Designing a nanobody against a YlxR domain-containing protein

How can a binder grip a surface where acidic and basic side chains lie among hydrophobic ones? Covering nonpolar groups is favorable, but stripping water from a charge is costly unless a partner takes its place. The target, a YlxR domain-containing protein from Synergistales, poses this problem across a site built from helices, strands and loops.

Target sequence: MMTKRRPRTCVACKTEKPKKELIRVVRSPEGHVYVDPTGKGQGRGAYVCSDQNCIEQAKKKDILSKALRTKVPAEIYEDLSQKLGESGNAGQ

Starting nanobody: EVQLVESGGGLVQPGRSLTLSCAASGFTLKIFYSGWYRQAPGKQRELVAAIFVRSINYADSVKGRFTISRDNAKNSIYLQMNSLRPEDTALYYCAAADVSDNDAYWGQGTQVTVSS

Modelled complex:
Amino acid sequence: MMTKRRPRTCVACKTEKPKKELIRVVRSPEGHVYVDPTGKGQGRGAYVCSDQNCIEQAKKKDILSKALRTKVPAEIYEDLSQKLGESGNAGQ
Amino acid sequence: EVQLVESGGGLVQPGRSLTLSCAASGFTLKIFYSGWYRQAPGKQRELVAAIFVRSINYADSVKGRFTISRDNAKNSIYLQMNSLRPEDTALYYCAAADVSDNDAYWGQGTQVTVSS
């Protein structure tokens, strides 16, 4: 039933967003947390805007740990911020 | 056109090693999420290993045996598979996605069969 309505709401700003504006973060059944843009990773998912303000807010309050019901490593927030900071062609 | 091409699969005995390769064209891998997934007959596709920014993520079942790497100059990723087991038998897919756009690209797959 829930899969028919797939509201994709950012956990930081609480706004419903198009799928392409959101980043999925997943806790695997084994408890490992990772970024999963394919949607094929098994586990509990949470979404955050691909936006520096939303990512910083999520980091500041550790919102993803609440949403995923596990401790999210700080590296997850850092990698999200780094990806957006490397926007365009420059990345390394 | 965007393309991912896997190679390196084959038939090997348990305990042996294989290296899978995935060459990307039409886009730059280093600015994408990229990784390896696998699907055994009658099972769902599952994550094996992935690179996002500088983070590397492995499925628990392959940790310590498989290593993913990326060569940006060749626009390619690799999967070094050591100590192969029969349960690693699957079709292995290369995948890439732009996390900002959530468009995933998939290769056609390369078969790995581990049999004694």

Every structure and binding outcome described here is computed, not measured. Residues are numbered sequentially along each chain, and all mutations are in the binder, whose binding loops are CDR1, CDR2 and CDR3. Each design is made from and compared with the baseline, the best design so far. The first baseline is the starting nanobody, which cannot be placed reliably on the target.

1. Can you tell whether tyrosine in place of Lys30, with lysine in place of Ser55, affects binding? Prediction: It doesn't appear to. In CDR1, Tyr30 hydrogen-bonds to the backbone of target Glu86, while Lys55 in CDR2 forms a salt bridge with target Glu75. These plausible pairings bring no clear gain, so the baseline stays.

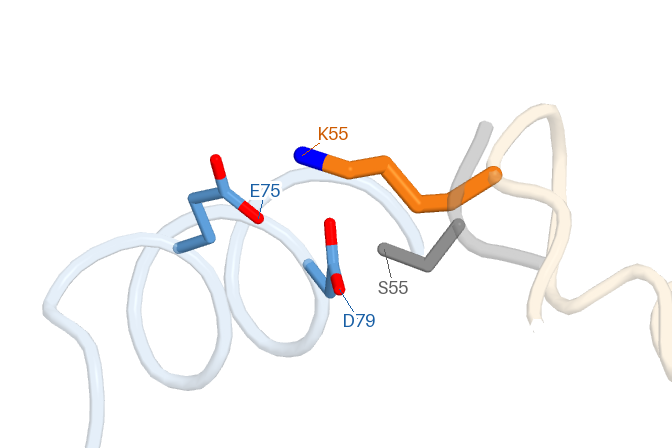
Lysine in place of Ser55 near target Glu75 and Asp79, with the old side chain gray, the new one orange and target residues blue. The close-ups each come from a single predicted structure, whose polar contacts are dashed; a bond that most other predictions lack is treated as absent in the text.

2. Do glutamine in place of Asn57 and isoleucine in place of Ser100 weaken or strengthen binding? Prediction: Neither; it's steady. Gln57 in CDR2 rests against target Tyr34, and Ile100 in CDR3 meets target Ser50, Lys83 and Leu84. Neither mutation is kept.

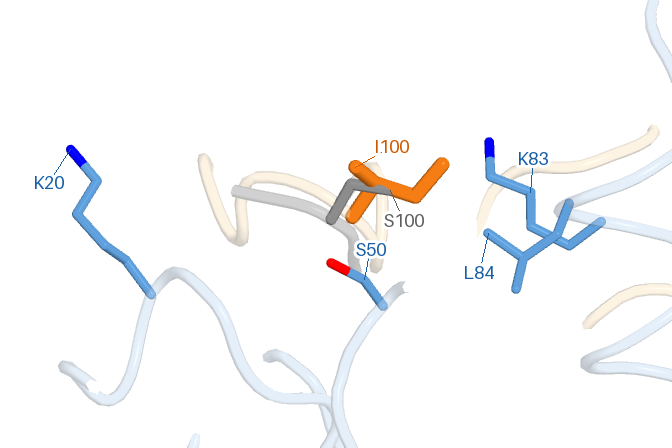
Isoleucine in place of Ser100, with target Lys20, Ser50, Lys83 and Leu84.

3. With arginine in place of Phe52 and glutamate in place of Asp98, would you call the binder stronger or weaker? Prediction: Weaker. Neither this design nor the baseline docks reliably, so contacts cannot explain the effect of these CDR2 and CDR3 mutations.

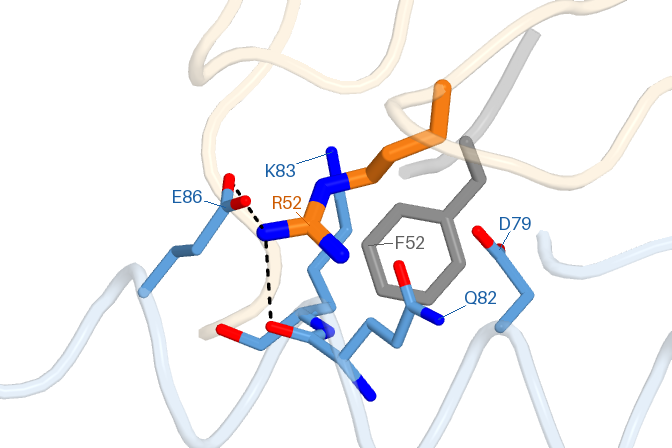
Arginine in place of Phe52 near target Asp79, Gln82, Lys83 and Glu86, with the old binder overlaid on the new pose.

4. Do lysine in place of Phe52 and tyrosine in place of Arg54 affect binding? Prediction: They seem to; binding weakens. The placement remains uncertain. Designs 3 and 4 both trade the ring at position 52 for a positive charge, a possible common cause that neither isolates.

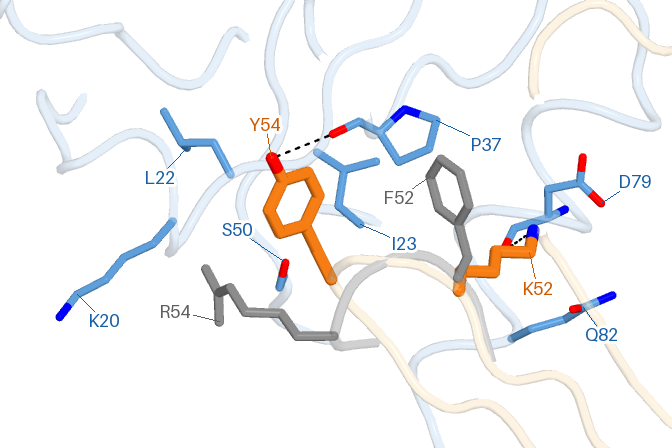
Lysine in place of Phe52 and tyrosine in place of Arg54, with target Lys20, Ile23, Pro37 and Asp79 and the old binder overlaid on the new pose.

5. Does isoleucine in place of Ser100, alone, weaken or strengthen binding? Prediction: Neither; it holds steady. Ile100 again lies against target Ser50, Lys83 and Leu84, suggesting that nonpolar bulk here is not enough to help.

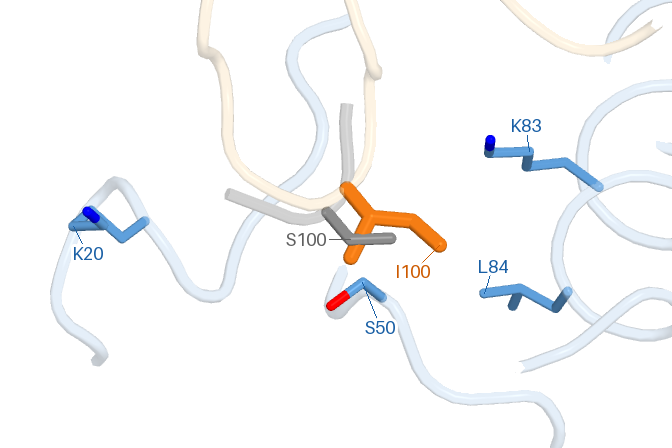
Isoleucine in place of Ser100, beside target Lys20, Ser50, Lys83 and Leu84.

6. Would aspartate in place of Tyr58 and methionine in place of Ser100 make a stronger or weaker binder? Prediction: Neither; comparable to before. Flexible Met100 reaches the same target residues as isoleucine, while Asp58 in CDR2 finds no lasting partner.

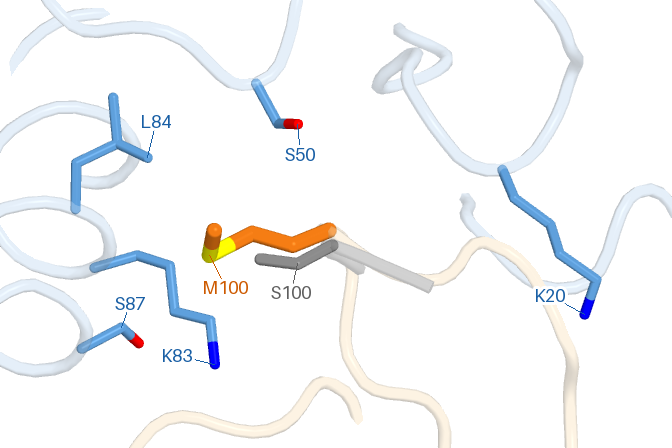
Methionine in place of Ser100, with target Ser50, Lys83, Leu84 and Ser87.

7. Can you tell whether leucine in place of Lys30, with aspartate in place of Asn102, affects binding? Prediction: It seems to; binding weakens. CDR1 loses a positive charge and CDR3 gains a negative one, but without a dependable pose the cause is unclear. The starting nanobody remains the baseline.

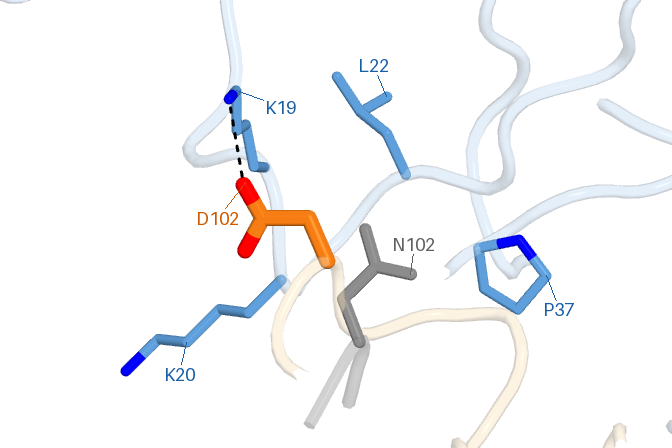
Aspartate in place of Asn102, with target Lys19, Lys20, Leu22 and Pro37.

8. Do histidine in place of Asn57 and threonine in place of Asp101 weaken or strengthen binding? Prediction: They strengthen it. His57 settles against target Tyr34, while Thr101 in CDR3 only grazes target Lys20. A ring may suit that tyrosine better than the glutamine of design 2, though removing the aspartate could also matter. Both mutations enter the baseline.

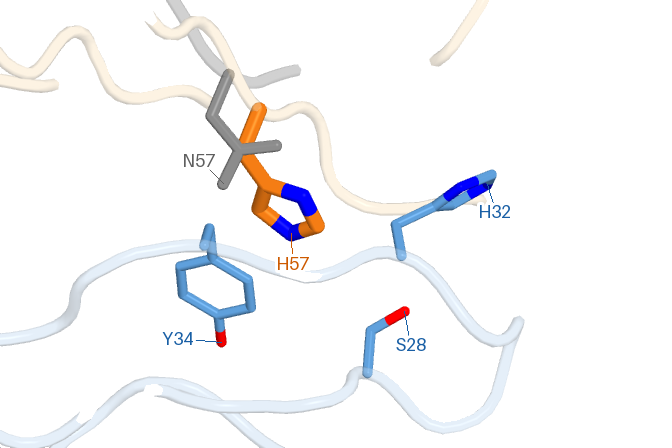
Histidine in place of Asn57, with target Ser28, His32 and Tyr34.

9. With tyrosine in place of Val99, would you call the binder stronger or weaker? Prediction: Stronger. Val99 in CDR3 touches target Val35, Pro37 and Lys83, whereas the larger tyrosine lies along the target's helical Lys83, Glu86 and Ser87. The pose shifts: binder Lys30 gains a salt bridge to target Glu86, while binder Ala97 leaves target Pro37. The benefit may come from this wider rearrangement. Tyr99 joins the baseline.

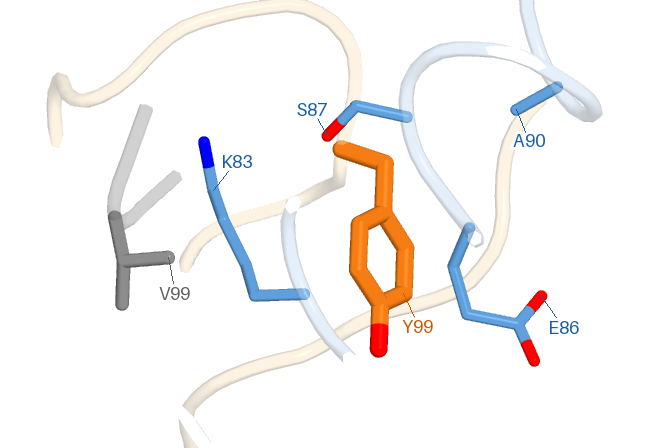
Tyrosine in place of Val99 near target Lys83, Glu86, Ser87 and Ala90, with the old binder overlaid on the new pose.

10. Do histidine in place of Phe52 and serine in place of Ala104 affect binding? Prediction: They seem to; binding weakens greatly. In the baseline, Phe52 nestles among target Val35, Asp79, Leu80 and Lys83, and Ala104 in CDR3 touches target Thr38. With both made more polar, no reliable pose remains. Losing phenylalanine's hydrophobic fit is the likelier cause, consistent with designs 3 and 4 but still not isolated.

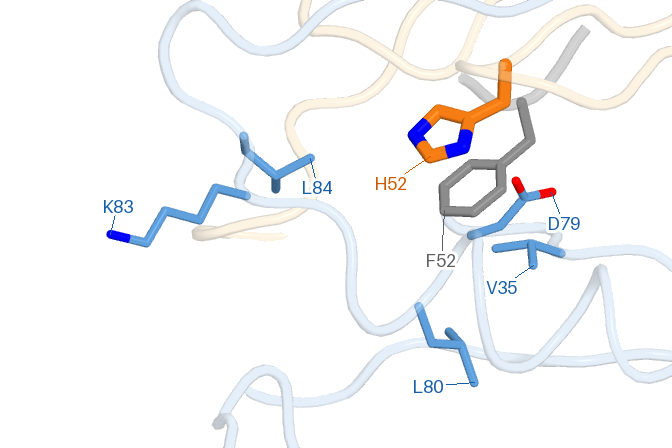
Histidine in place of Phe52, with target Val35, Asp79, Leu80, Lys83 and Leu84.

11. Do arginine in place of Lys30, isoleucine in place of Val53 and valine in place of Tyr99 weaken or strengthen binding? Prediction: They strengthen it. Arg30 keeps the salt bridge to target Glu86, and Ile53 in CDR2 keeps contact with target Asp79, Gln82 and Lys83. Val99 returns to target Val35 and Pro37 as the pose shifts, and binder Ile31 meets target Lys83 and Glu86. Given design 9, the preference at position 99 may depend on its neighbors. All three mutations are carried forward.

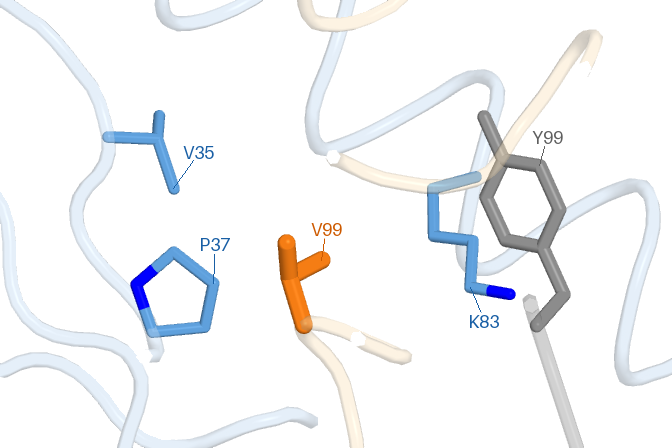
Valine in place of Tyr99 near target Val35, Pro37 and Lys83, with the old binder overlaid on the new pose.

12. Would alanine in place of Tyr33 make a stronger or weaker binder? Prediction: Much weaker. Tyr33 in CDR1 covers target Pro37 and Thr38, but alanine reaches only the proline. The backbone of binder Ser100 also loses its hydrogen bond to target Ser50. A methyl group is probably too small to fill the space beside this target loop.

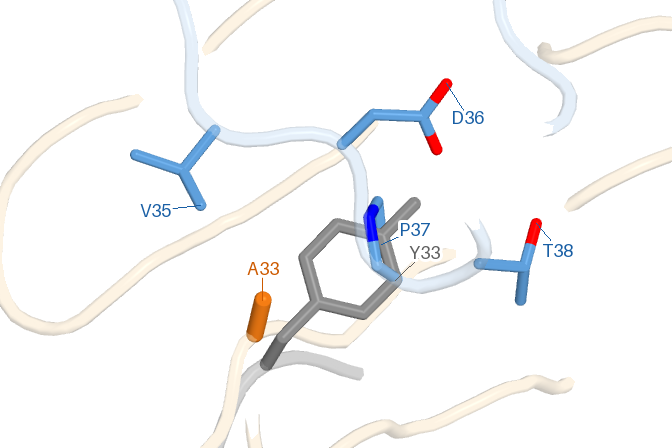
Alanine in place of Tyr33, with target Val35, Asp36, Pro37 and Thr38.

13. Can you tell whether glutamine in place of Tyr33, with lysine in place of Arg54, affects binding? Prediction: It doesn't appear to. Gln33 touches target Pro37 and hydrogen-bonds to the backbone of target Val35, so reach and polarity may substitute for a ring. Lys54 preserves the salt bridge to target Asp79 but loses arginine's hydrogen bond to target Gln82. The baseline stays.

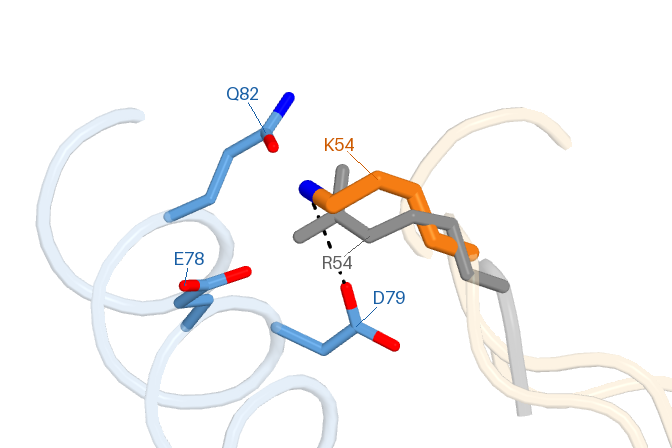
Lysine in place of Arg54, with target Glu78, Asp79 and Gln82.

14. Does tyrosine in place of Phe32 weaken or strengthen binding? Prediction: Neither; it's steady. Either ring at this CDR1 position merely brushes target Lys83, so the added hydroxyl apparently has little to do. Phe32 remains.

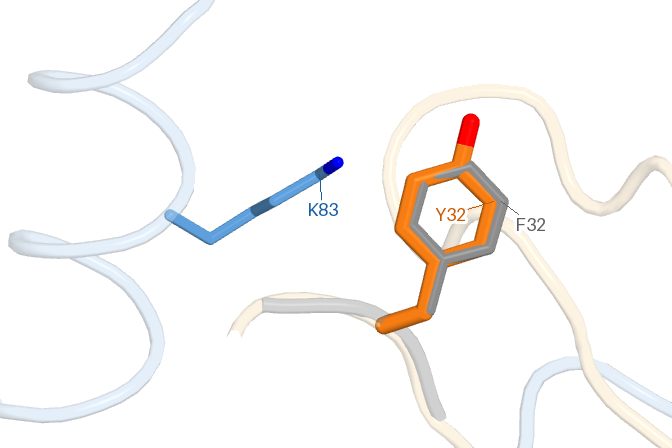
Tyrosine in place of Phe32, with target Lys83.

15. With proline in place of Ile56, would you call the binder stronger or weaker? Prediction: Far weaker. Neither residue makes a persistent target contact, so contacts do not explain the loss. Proline restricts the backbone and removes an amide hydrogen, which may distort CDR2.

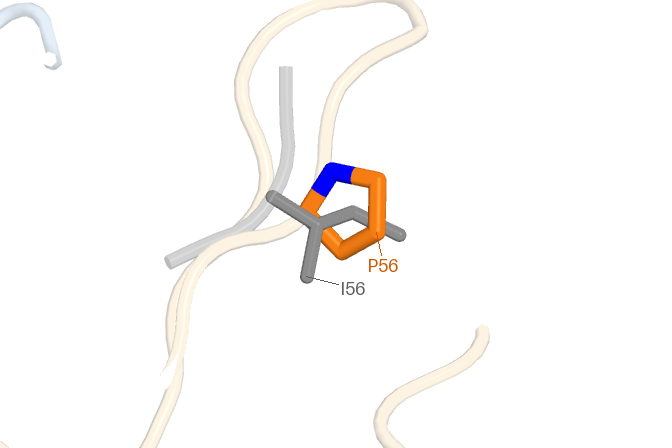
Proline in place of Ile56, with no target residue close enough to draw.

16. Do threonine in place of Ser55 and phenylalanine in place of Ala97 affect binding? Prediction: They seem to; binding improves. Thr55 retains serine's hydrogen bonds to target Asp79 and also touches target Glu75. In CDR3, Phe97 spans target Pro37 and Thr38, where alanine meets only the proline. Binder Tyr33 gives up target Thr38 and hydrogen-bonds to the backbone of target Val35. Fuller packing at either mutated position could explain the gain, and both mutations join the baseline.

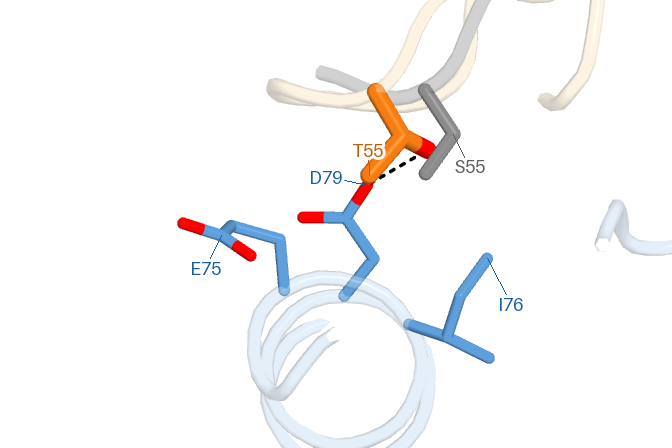
Threonine in place of Ser55, with target Glu75, Ile76 and Asp79.

17. Do leucine in place of Ile31, lysine in place of Arg54 and glycine in place of Phe97 weaken or strengthen binding? Prediction: They weaken it. Leu31 in CDR1 keeps target Glu86 but loses target Lys83. Lys54 holds target Asp79 but lacks arginine's contacts with target Glu75, Glu78 and Gln82. Gly97 scarcely reaches target Pro37. Any of these losses may contribute, although design 13 tolerates Lys54.

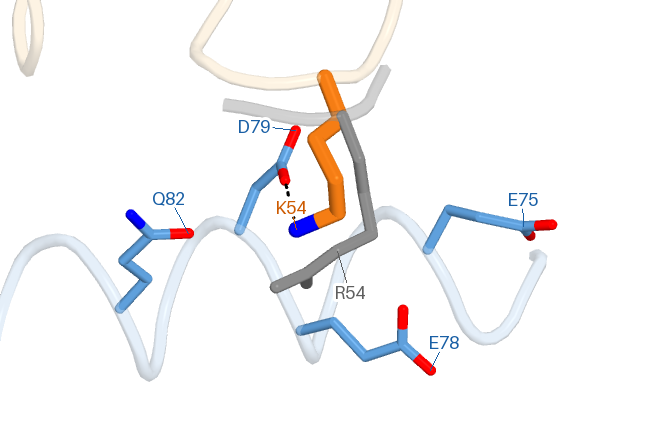
Lysine in place of Arg54, with target Glu75, Glu78, Asp79 and Gln82.

18. Would histidine in place of Tyr33 and valine in place of Ile53 make a stronger or weaker binder? Prediction: Neither; comparable to before. His33 reproduces tyrosine's contacts with target Val35 and Pro37, including the hydrogen bond. The shorter Val53 keeps target Asp79 but loses target Gln82 and Lys83, at no evident net cost. Neither mutation is kept.

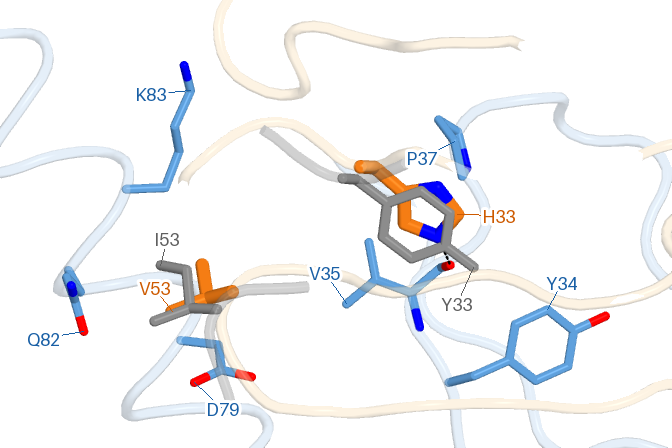
Histidine in place of Tyr33 and valine in place of Ile53, with target Val35, Pro37, Asp79, Gln82 and Lys83.

Design 16 is the best overall, and is predicted to bind far better than the starting nanobody. It carries arginine in place of Lys30, isoleucine in place of Val53, threonine in place of Ser55, histidine in place of Asn57, phenylalanine in place of Ala97 and threonine in place of Asp101.

Final sequence: EVQLVESGGGLVQPGRSLTLSCAASGFTLRIFYSGWYRQAPGKQRELVAAIFIRTIHYADSVKGRFTISRDNAKNSIYLQMNSLRPEDTALYYCAAFDVSTNDAYWGQGTQVTVSS

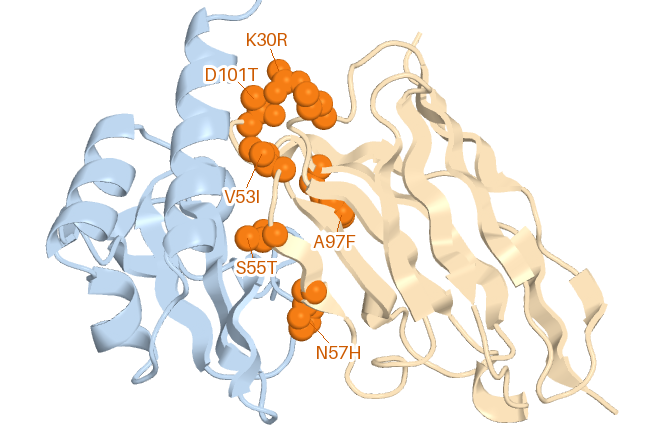
The whole final complex, with the target pale blue, the binder pale orange and side chains that differ from the start as orange spheres.

Along the target's helix, the predictions favor a hydrophobic anchor bordered by polar partners. Binder Phe52 sits against target Val35 and Leu80, with a branched nonpolar residue beside it at 53. Binder Arg54 pairs with target Glu78 and Asp79, a small hydroxyl side chain at 55 hydrogen-bonds to target Asp79, and a positive charge at 30 meets target Glu86.

Across the target's strand and loop, they favor rings: binder His57 against target Tyr34, and binder Phe97 over target Pro37 and Thr38. Binder position 33 appears to need reach and hydrogen-bonding ability, which tyrosine, histidine and glutamine all offer. CDR3 completes the interface with polar groups, as binder Asp98 pairs with target Lys83 and binder Thr101, Asn102 and Asp103 engage target Lys20.

The predictions argue against alanine at binder position 33 and proline at 56. Less certainly, because other mutations accompany them, they also disfavor polar or charged replacements for Phe52 and glycine at 97.